Substitutions in an antibody Fv designed against a PemK/MazF family toxin

The target was a type II toxin-antitoxin system PemK/MazF family toxin from Actinomycetes, with the sequence: MTRARPSLPARLLRRLARALSPARRRSARRPSPPRHGRRYPGDYTGKVDVRYAPRIDGAPDPGEIVWTWVPFEEDHSQGKDRPVLLIGHDGRWLLGLQLSSQDHGQDAVRDARWGRRWVGIGAGSWDRQRRASYVRLDRIVRVDPGGVRREGASLDRARFEAVSRSLSEHHRW

The starting Fv, its heavy and light chains each numbered sequentially, was: VH: QVQLVQSGAEVKKPGASVKVSCKAFGYTITKYNIHWVRQAPGQGLEWVGWIYPDSGSTNYAQKFQGRVTMTRDTSISTAYMELSRLRSDDTAVYYCARYNFRKGALDIWGQGTMVTVSS VL: DIQMTQSPSSVSASVGDRVTIACRASESVKRMLNWYQQRPGKAPQLLIYAADTLQSGVPSRFSGSGSGTDFTLTINSLQPEDFATYYCQQTFAEPSTFGGGTKLEIK

Structure prediction before any mutation:
Amino acid sequence: MTRARPSLPARLLRRLARALSPARRRSARRPSPPRHGRRYPGDYTGKVDVRYAPRIDGAPDPGEIVWTWVPFEEDHSQGKDRPVLLIGHDGRWLLGLQLSSQDHGQDAVRDARWGRRWVGIGAGSWDRQRRASYVRLDRIVRVDPGGVRREGASLDRARFEAVSRSLSEHHRW
Amino acid sequence: QVQLVQSGAEVKKPGASVKVSCKAFGYTITKYNIHWVRQAPGQGLEWVGWIYPDSGSTNYAQKFQGRVTMTRDTSISTAYMELSRLRSDDTAVYYCARYNFRKGALDIWGQGTMVTVSS
Amino acid sequence: DIQMTQSPSSVSASVGDRVTIACRASESVKRMLNWYQQRPGKAPQLLIYAADTLQSGVPSRFSGSGSGTDFTLTINSLQPEDFATYYCQQTFAEPSTFGGGTKLEIK
Repeated sequence: MTRARPSLPARLLRRLARALSPARRRSARRPSPPRHGRRYPGDYTGKVDVRYAPRIDGAPDPGEIVWTWVPFEEDHSQGKDRPVLLIGHDGRWLLGLQLSSQDHGQDAVRDARWGRRWVGIGAGSWDRQRRASYVRLDRIVRVDPGGVRREGASLDRARFEAVSRSLSEHHRW
Repeated sequence: QVQLVQSGAEVKKPGASVKVSCKAFGYTITKYNIHWVRQAPGQGLEWVGWIYPDSGSTNYAQKFQGRVTMTRDTSISTAYMELSRLRSDDTAVYYCARYNFRKGALDIWGQGTMVTVSS
Repeated sequence: DIQMTQSPSSVSASVGDRVTIACRASESVKRMLNWYQQRPGKAPQLLIYAADTLQSGVPSRFSGSGSGTDFTLTINSLQPEDFATYYCQQTFAEPSTFGGGTKLEIK
């Protein structure tokens, strides 16, 4: 007696995958005070003119890893301070990809339904414990240049270019 | 020479407002946040907040939220801090300081502006 | 908010002595810890940034160390001009916060 299992629709599988994603493992929310006079306009959804330009001036530049407040995907009024790799600009906003030292090895493997969401970038000076880090490809955050804090590190050009290629593949640019 | 020059001392009554200016010399003001830090007589340093002069974006310590407003006029390389509804415990020297992102530190300080709040 | 605790609150020392000032953060600030010197009647001045890097023009008798939550400022061979109050500051989280200060008296 064989019980046929109904196939799950793609939307349900995305909801299940989202429930198991790194976003569900976020610690307790610690909202930063709201920045005066500006609302987060949402995550960036266009093509990024990806740049590698660290150390051009006194301001934070693409190629650098900075510490900044990142809004939660589901509620932009809440968020958490996280390390972010800067990759470009959208007007006065910087564009960036969040870093994590949590093991995202399973999420780094390309999945036909969800695509590769994280890519490993190894260890570097941005983490004193030299833990392997991962960069999130599926969410491009807008970063206020005034709200960044020094992390003290840049990603080297070779690894940055690898991230740029993975990002382009994920978004089909 | 890189420096920050602040406006002169102010005496205010409780309930009034004060606006302190901070003029930058020798560098491009739009490239660096300006932080404001105060020091009550005989006390330590207390962070008030920052302004990013390029965009005008700000972040304030919770204690000052709703009473402090930071602004700038980039055409004259000047940042401002206004504190309203003054009380006697706002009596302090108010400093502006340049945040250097590459250092993660306040590397240039203004001379300070004494604000005295008394009836 | 990250609280910064300095110790001692004051210290008396003689010229030529070695002095160590401690700063402890209530949670990790990584290496985003700065030291400032404030002479009486003057604005603070940056001494050390990124936990251990001397600001330009600061004498080599000053040094910093630490990461995470525990940091120290060391002054080797104290000089008369080192009479001042010293503050640590974290710039990792907002609001940025300062330690309570350490008043160094030369005697």

All structures and effects on binding described here were predicted by computation, and none was measured.

The first round made heavy Asn33Asp in CDR-H1, where the asparagine lay against target Gly146 and hydrogen-bonded to its backbone. Much weaker binding was computed for this substitution. The variant could not be placed reliably on the target, perhaps because aspartate cannot donate a hydrogen bond to a backbone carbonyl and is costly to bury.

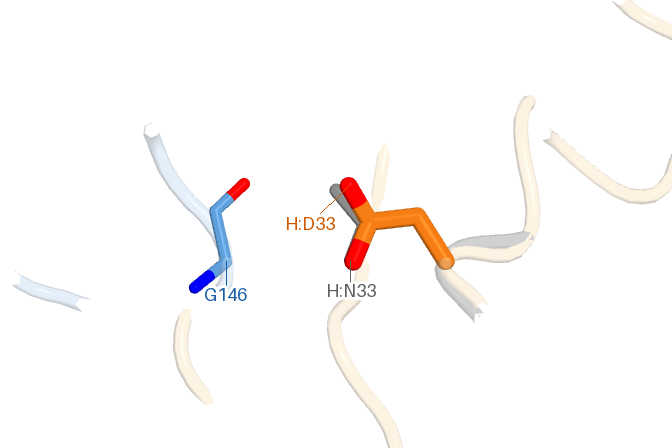
Heavy Asn33Asp laid onto the earlier pose beside target Gly146, with the old side chain gray, the new one orange and the target blue. Here and below, any dashes link polar atoms that lie close in one sampled model; the text goes by what most predictions agree on, which may be fewer bonds.

The second round modeled heavy Gly104Phe in CDR-H3, at a glycine that grazed target Arg150. It appeared to impair predicted binding severely. No dependable arrangement of the complex emerged, suggesting that the loop had no room for a ring or needed the flexibility of glycine.

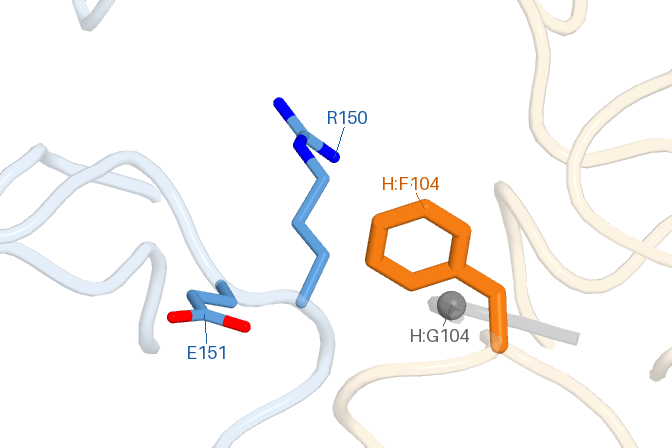
Heavy Gly104Phe with target Arg150 and Glu151.

The third round paired heavy Tyr99Phe with light Arg31Tyr. The heavy tyrosine had only brushed target Val148, Arg149 and Arg150, while the light arginine lay against the similarly charged target Arg128. Once both substitutions were made, the predicted interaction was strengthened, and this variant became the running best. Heavy Phe99 rested on target Arg149, and light Tyr31 on target Arg128 and Arg150. Target Arg128 also gained a salt bridge to light Asp52 and a hydrogen bond to the light Ala50 backbone, while the light Thr91 backbone bonded to target Arg149. Relief of charge repulsion was a plausible cause, although this round alone could not separate the two substitutions.

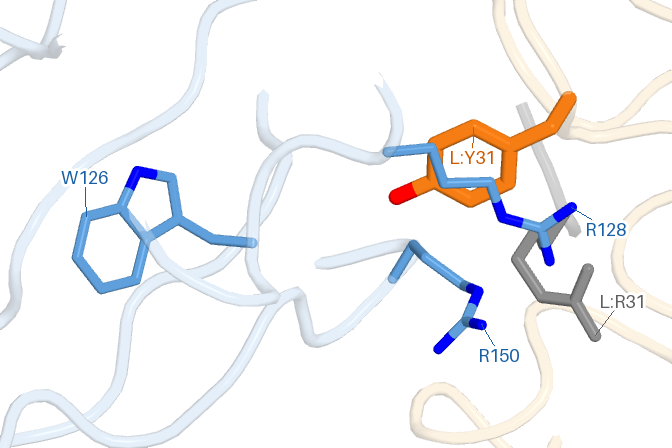
Light Arg31Tyr with target Trp126, Arg128 and Arg150.

In the fourth round, heavy Phe99Tyr restored the hydroxyl to the ring touching target Arg149. The variant's affinity was estimated to be close to that of the running best, which kept its phenylalanine. The tyrosine touched target Arg149 and bonded to its backbone, while the light Thr91 bond disappeared. Since either ring served, the preceding gain was attributable mainly to light Arg31Tyr.

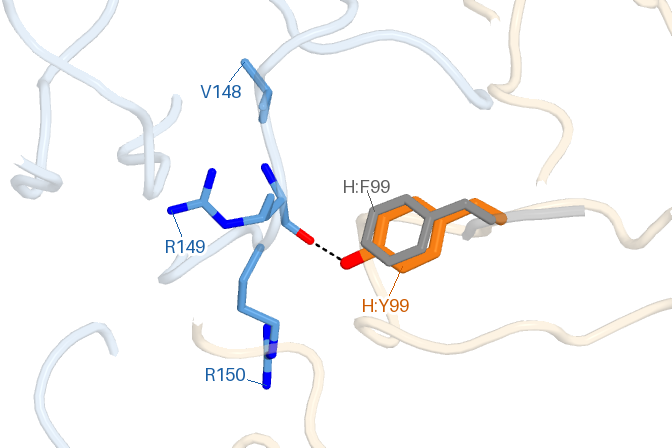
Heavy Phe99Tyr with target Val148, Arg149 and Arg150.

The fifth round combined heavy Trp50Tyr and heavy Arg102Phe. The tryptophan had covered target Gly146 and Gly147. The arginine had formed salt bridges with target Asp57, Glu64 and Glu151 and hydrogen bonds to the target backbone at Arg55, Asp57 and Ala59. The pair was predicted to render the Fv far less potent at binding, and no credible complex was obtained. Phenylalanine could not have replaced that polar network, but the smaller ring at heavy position 50 may also have contributed.

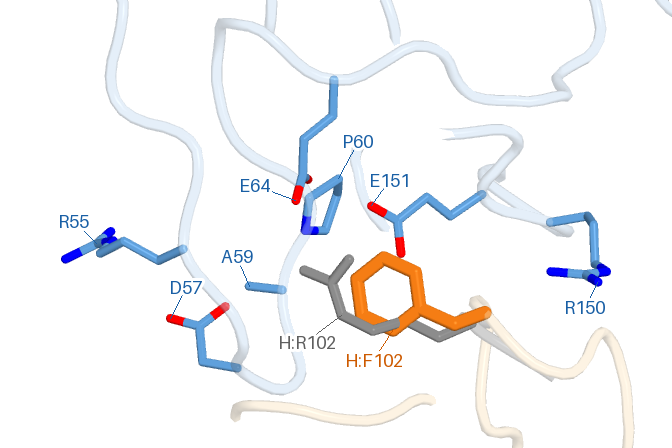
Heavy Arg102Phe laid onto the earlier pose among target residues including Asp57, Glu64 and Glu151.

The sixth round made heavy Phe99Glu, replacing the ring against target Arg149. The computed result was much weaker binding, with no trustworthy placement of the Fv. Although an acid might seem suited to a neighboring arginine, the loss of aromatic packing and the cost of burying a charge probably outweighed any attraction.

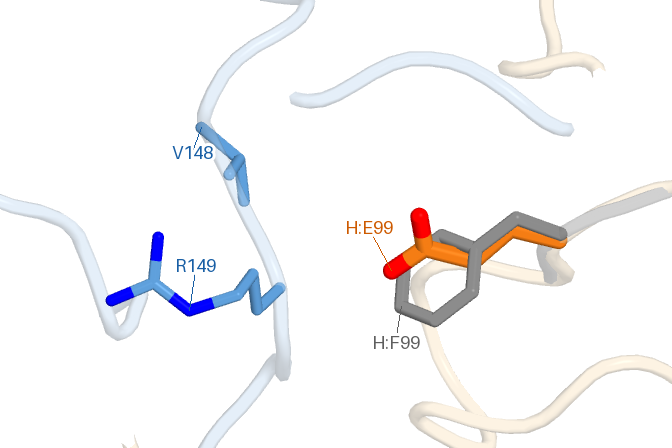
Heavy Phe99Glu laid onto the earlier pose beside target Val148 and Arg149.

Modeled next were heavy Tyr32Arg and light Phe92Leu, at residues that touched target Gly58 and Trp67, respectively. Together they appeared to leave predicted binding essentially unaffected, and neither was retained. The Fv shifted, the new arginine scarcely reached target Asp57 and Gly58, and heavy Lys31 lost its salt bridge to target Asp57. The leucine preserved both the contact with target Trp67 and a backbone hydrogen bond to target Arg149, suggesting that an aliphatic side chain could serve there.

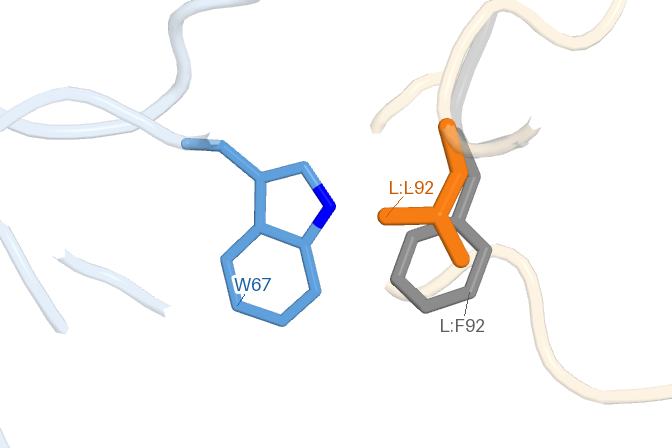
Light Phe92Leu beside target Trp67, with the old binder laid onto the new pose.

The eighth round concerned heavy Phe101Tyr, at a ring that contacted two target segments, Gly58 to Pro60 and Val148 to Glu151. With this substitution made, the predicted interaction was preserved at about the level of the running best, which stayed unchanged. The tyrosine hydrogen-bonded to target Glu64 and the Ala59 backbone, but neighboring heavy Arg102 lost its own bond to that backbone and its salt bridges to target Asp57 and Glu151. The gains and losses may have canceled.

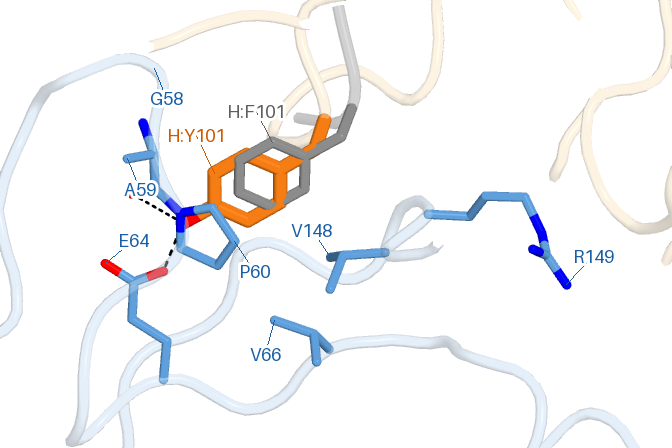
Heavy Phe101Tyr among target residues including Ala59, Pro60, Glu64 and Val148.

In the ninth round, heavy Tyr52Asp removed a CDR-H2 ring lying over target Pro145 and Gly146. This variant's affinity was estimated to be far lower than that of the running best. No binding mode could be assigned with confidence, probably because a short, charged side chain was a poor cover for proline and glycine.

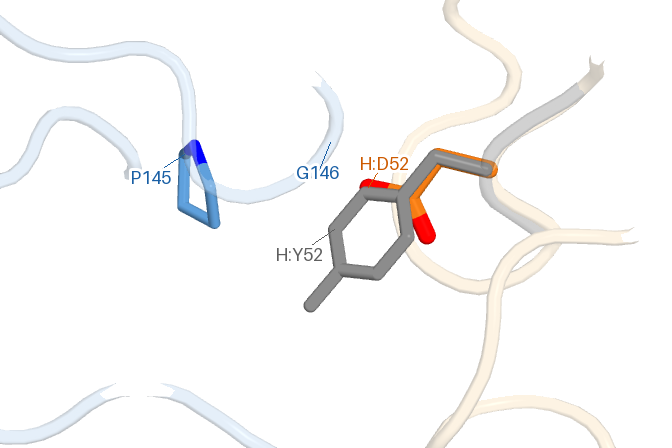
Heavy Tyr52Asp laid onto the earlier pose beside target Pro145 and Gly146.

The tenth round made light Thr91Ala, at a CDR-L3 residue whose backbone bonded to target Arg149. In the prediction, this rendered the Fv neither appreciably more nor less potent at binding, and the threonine stayed. The alanine made only glancing contact with that arginine, so the hydrogen bond seemed dispensable, as it had in the fourth round.

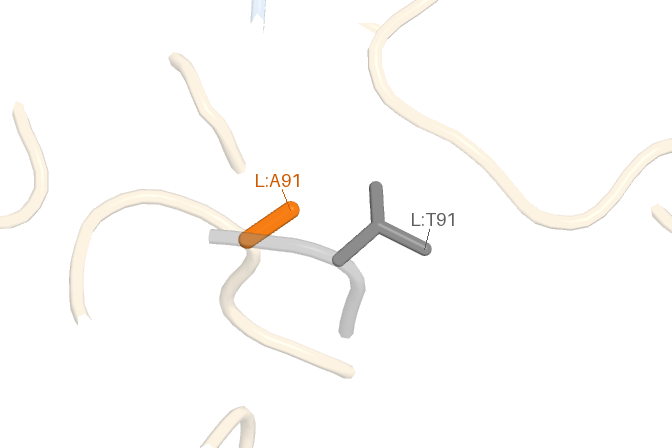
Light Thr91Ala, with no target residue close enough to be drawn.

The eleventh round joined heavy Ser57Ala with light Met32Gln. The serine had hydrogen-bonded to target Asp144, and the methionine had lain against target Trp67 and Arg150. Weaker binding was computed for the pair. The alanine had no stable contact, the glutamine kept only target Arg150, and that arginine lost interactions with heavy Arg102 and light Tyr31. Either the missing hydroxyl or the poorer hydrophobic packing could have been responsible.

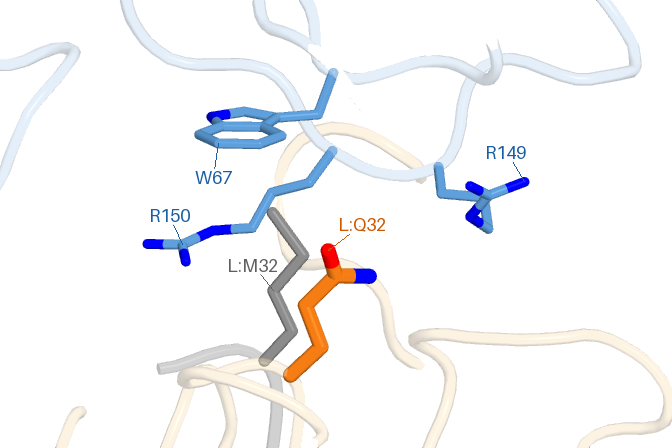
Light Met32Gln with target Trp67, Arg149 and Arg150.

The twelfth round modeled heavy Asn59Lys with heavy Gly104Tyr. The asparagine had touched target Arg35, and the glycine had just reached target Arg149 and Arg150. The combination appeared to impair predicted binding greatly and gave no reliable complex. Crowding at heavy position 104 would agree with the second round, although a lysine near target Arg35 might also have been repelled.

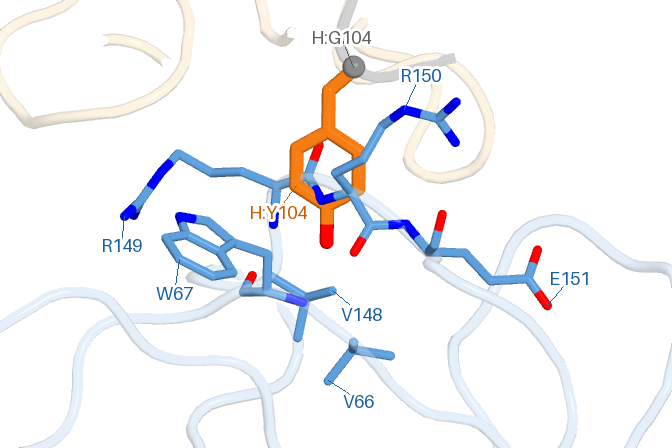
Heavy Gly104Tyr laid onto the earlier pose among target residues including Trp67, Arg149 and Arg150.

The thirteenth round introduced heavy Phe99Thr, at the ring on target Arg149, and light Ala51Trp, at a residue without a consistent target contact. Once both were made, the predicted interaction was undermined. The tryptophan reached target Arg128, but the threonine made no lasting contact, and heavy Phe101 also lost touch with target Arg149. A preference for a ring at heavy position 99 fitted every variant there, though a penalty from the tryptophan could not be excluded.

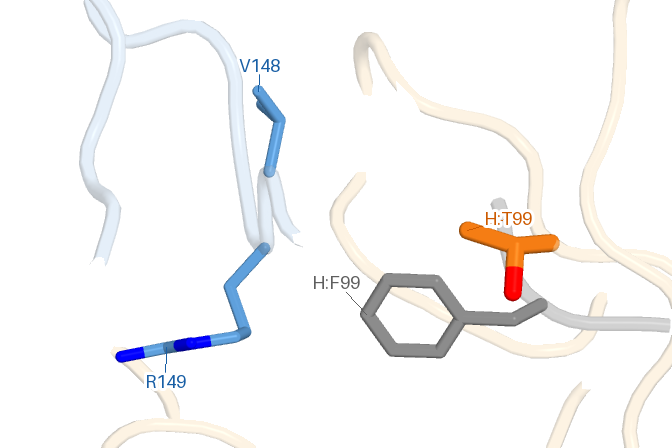
Heavy Phe99Thr with target Val148 and Arg149.

The fourteenth round made heavy Phe101Ile, replacing the ring between target Gly58 to Pro60 and Val148 to Glu151. The variant's affinity was estimated to be higher than that of the running best, and it was carried forward. Isoleucine kept contact with target Gly58, Pro60, Val148 and Glu151, including the backbone hydrogen bond to Glu151. Heavy Lys31 gained a backbone bond with target Ala59, but light Glu94 lost its salt bridge to target Arg149, and heavy Arg72 came near the like charge of target Arg92. The smaller, branched side chain may have fitted more easily, but these mixed changes did not clearly explain the gain.

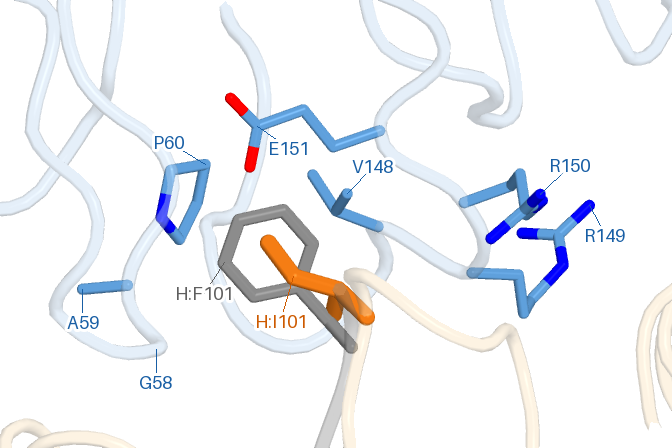
Heavy Phe101Ile among target residues including Gly58, Pro60, Val148 and Glu151.

The best design overall carried heavy Tyr99Phe, heavy Phe101Ile and light Arg31Tyr, and was predicted to bind far better than the starting Fv. Its sequence was: VH: QVQLVQSGAEVKKPGASVKVSCKAFGYTITKYNIHWVRQAPGQGLEWVGWIYPDSGSTNYAQKFQGRVTMTRDTSISTAYMELSRLRSDDTAVYYCARFNIRKGALDIWGQGTMVTVSS VL: DIQMTQSPSSVSASVGDRVTIACRASESVKYMLNWYQQRPGKAPQLLIYAADTLQSGVPSRFSGSGSGTDFTLTINSLQPEDFATYYCQQTFAEPSTFGGGTKLEIK

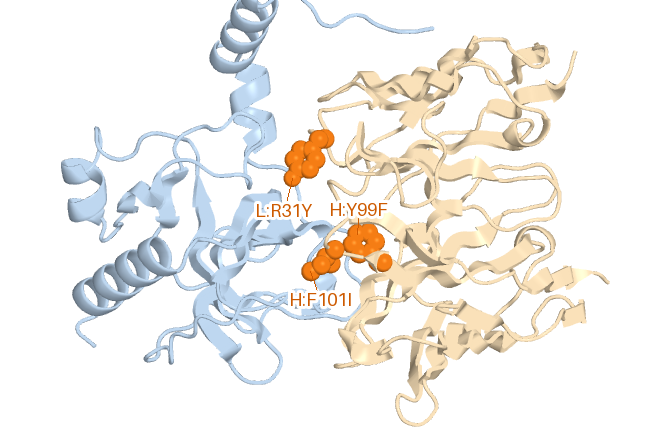
The whole final complex, with the target pale blue, the Fv pale orange and the side chains that differ from the start as orange spheres.

Taken together, the predictions favored uncharged packing against the target's arginines: tyrosine at light position 31 beside target Arg128 and Arg150, and phenylalanine or tyrosine at heavy position 99 beside target Arg149. At heavy position 101, against target Pro60 and Val148, they preferred isoleucine to either ring tried. Target Pro145 and Gly146 were best served by aromatic heavy Tyr52 and the neutral amide of heavy Asn33. The favored design also kept heavy Arg102 against target Glu64 and Glu151, heavy Trp50 over target Gly146 and Gly147, heavy Ser57 at target Asp144 and light Met32 on target Trp67, although these four were changed only in pairs. Light positions 91 and 92 appeared more tolerant. The predictions disfavored acids at heavy positions 33, 52 and 99, a ring in place of heavy Gly104, and an arginine facing target Arg128.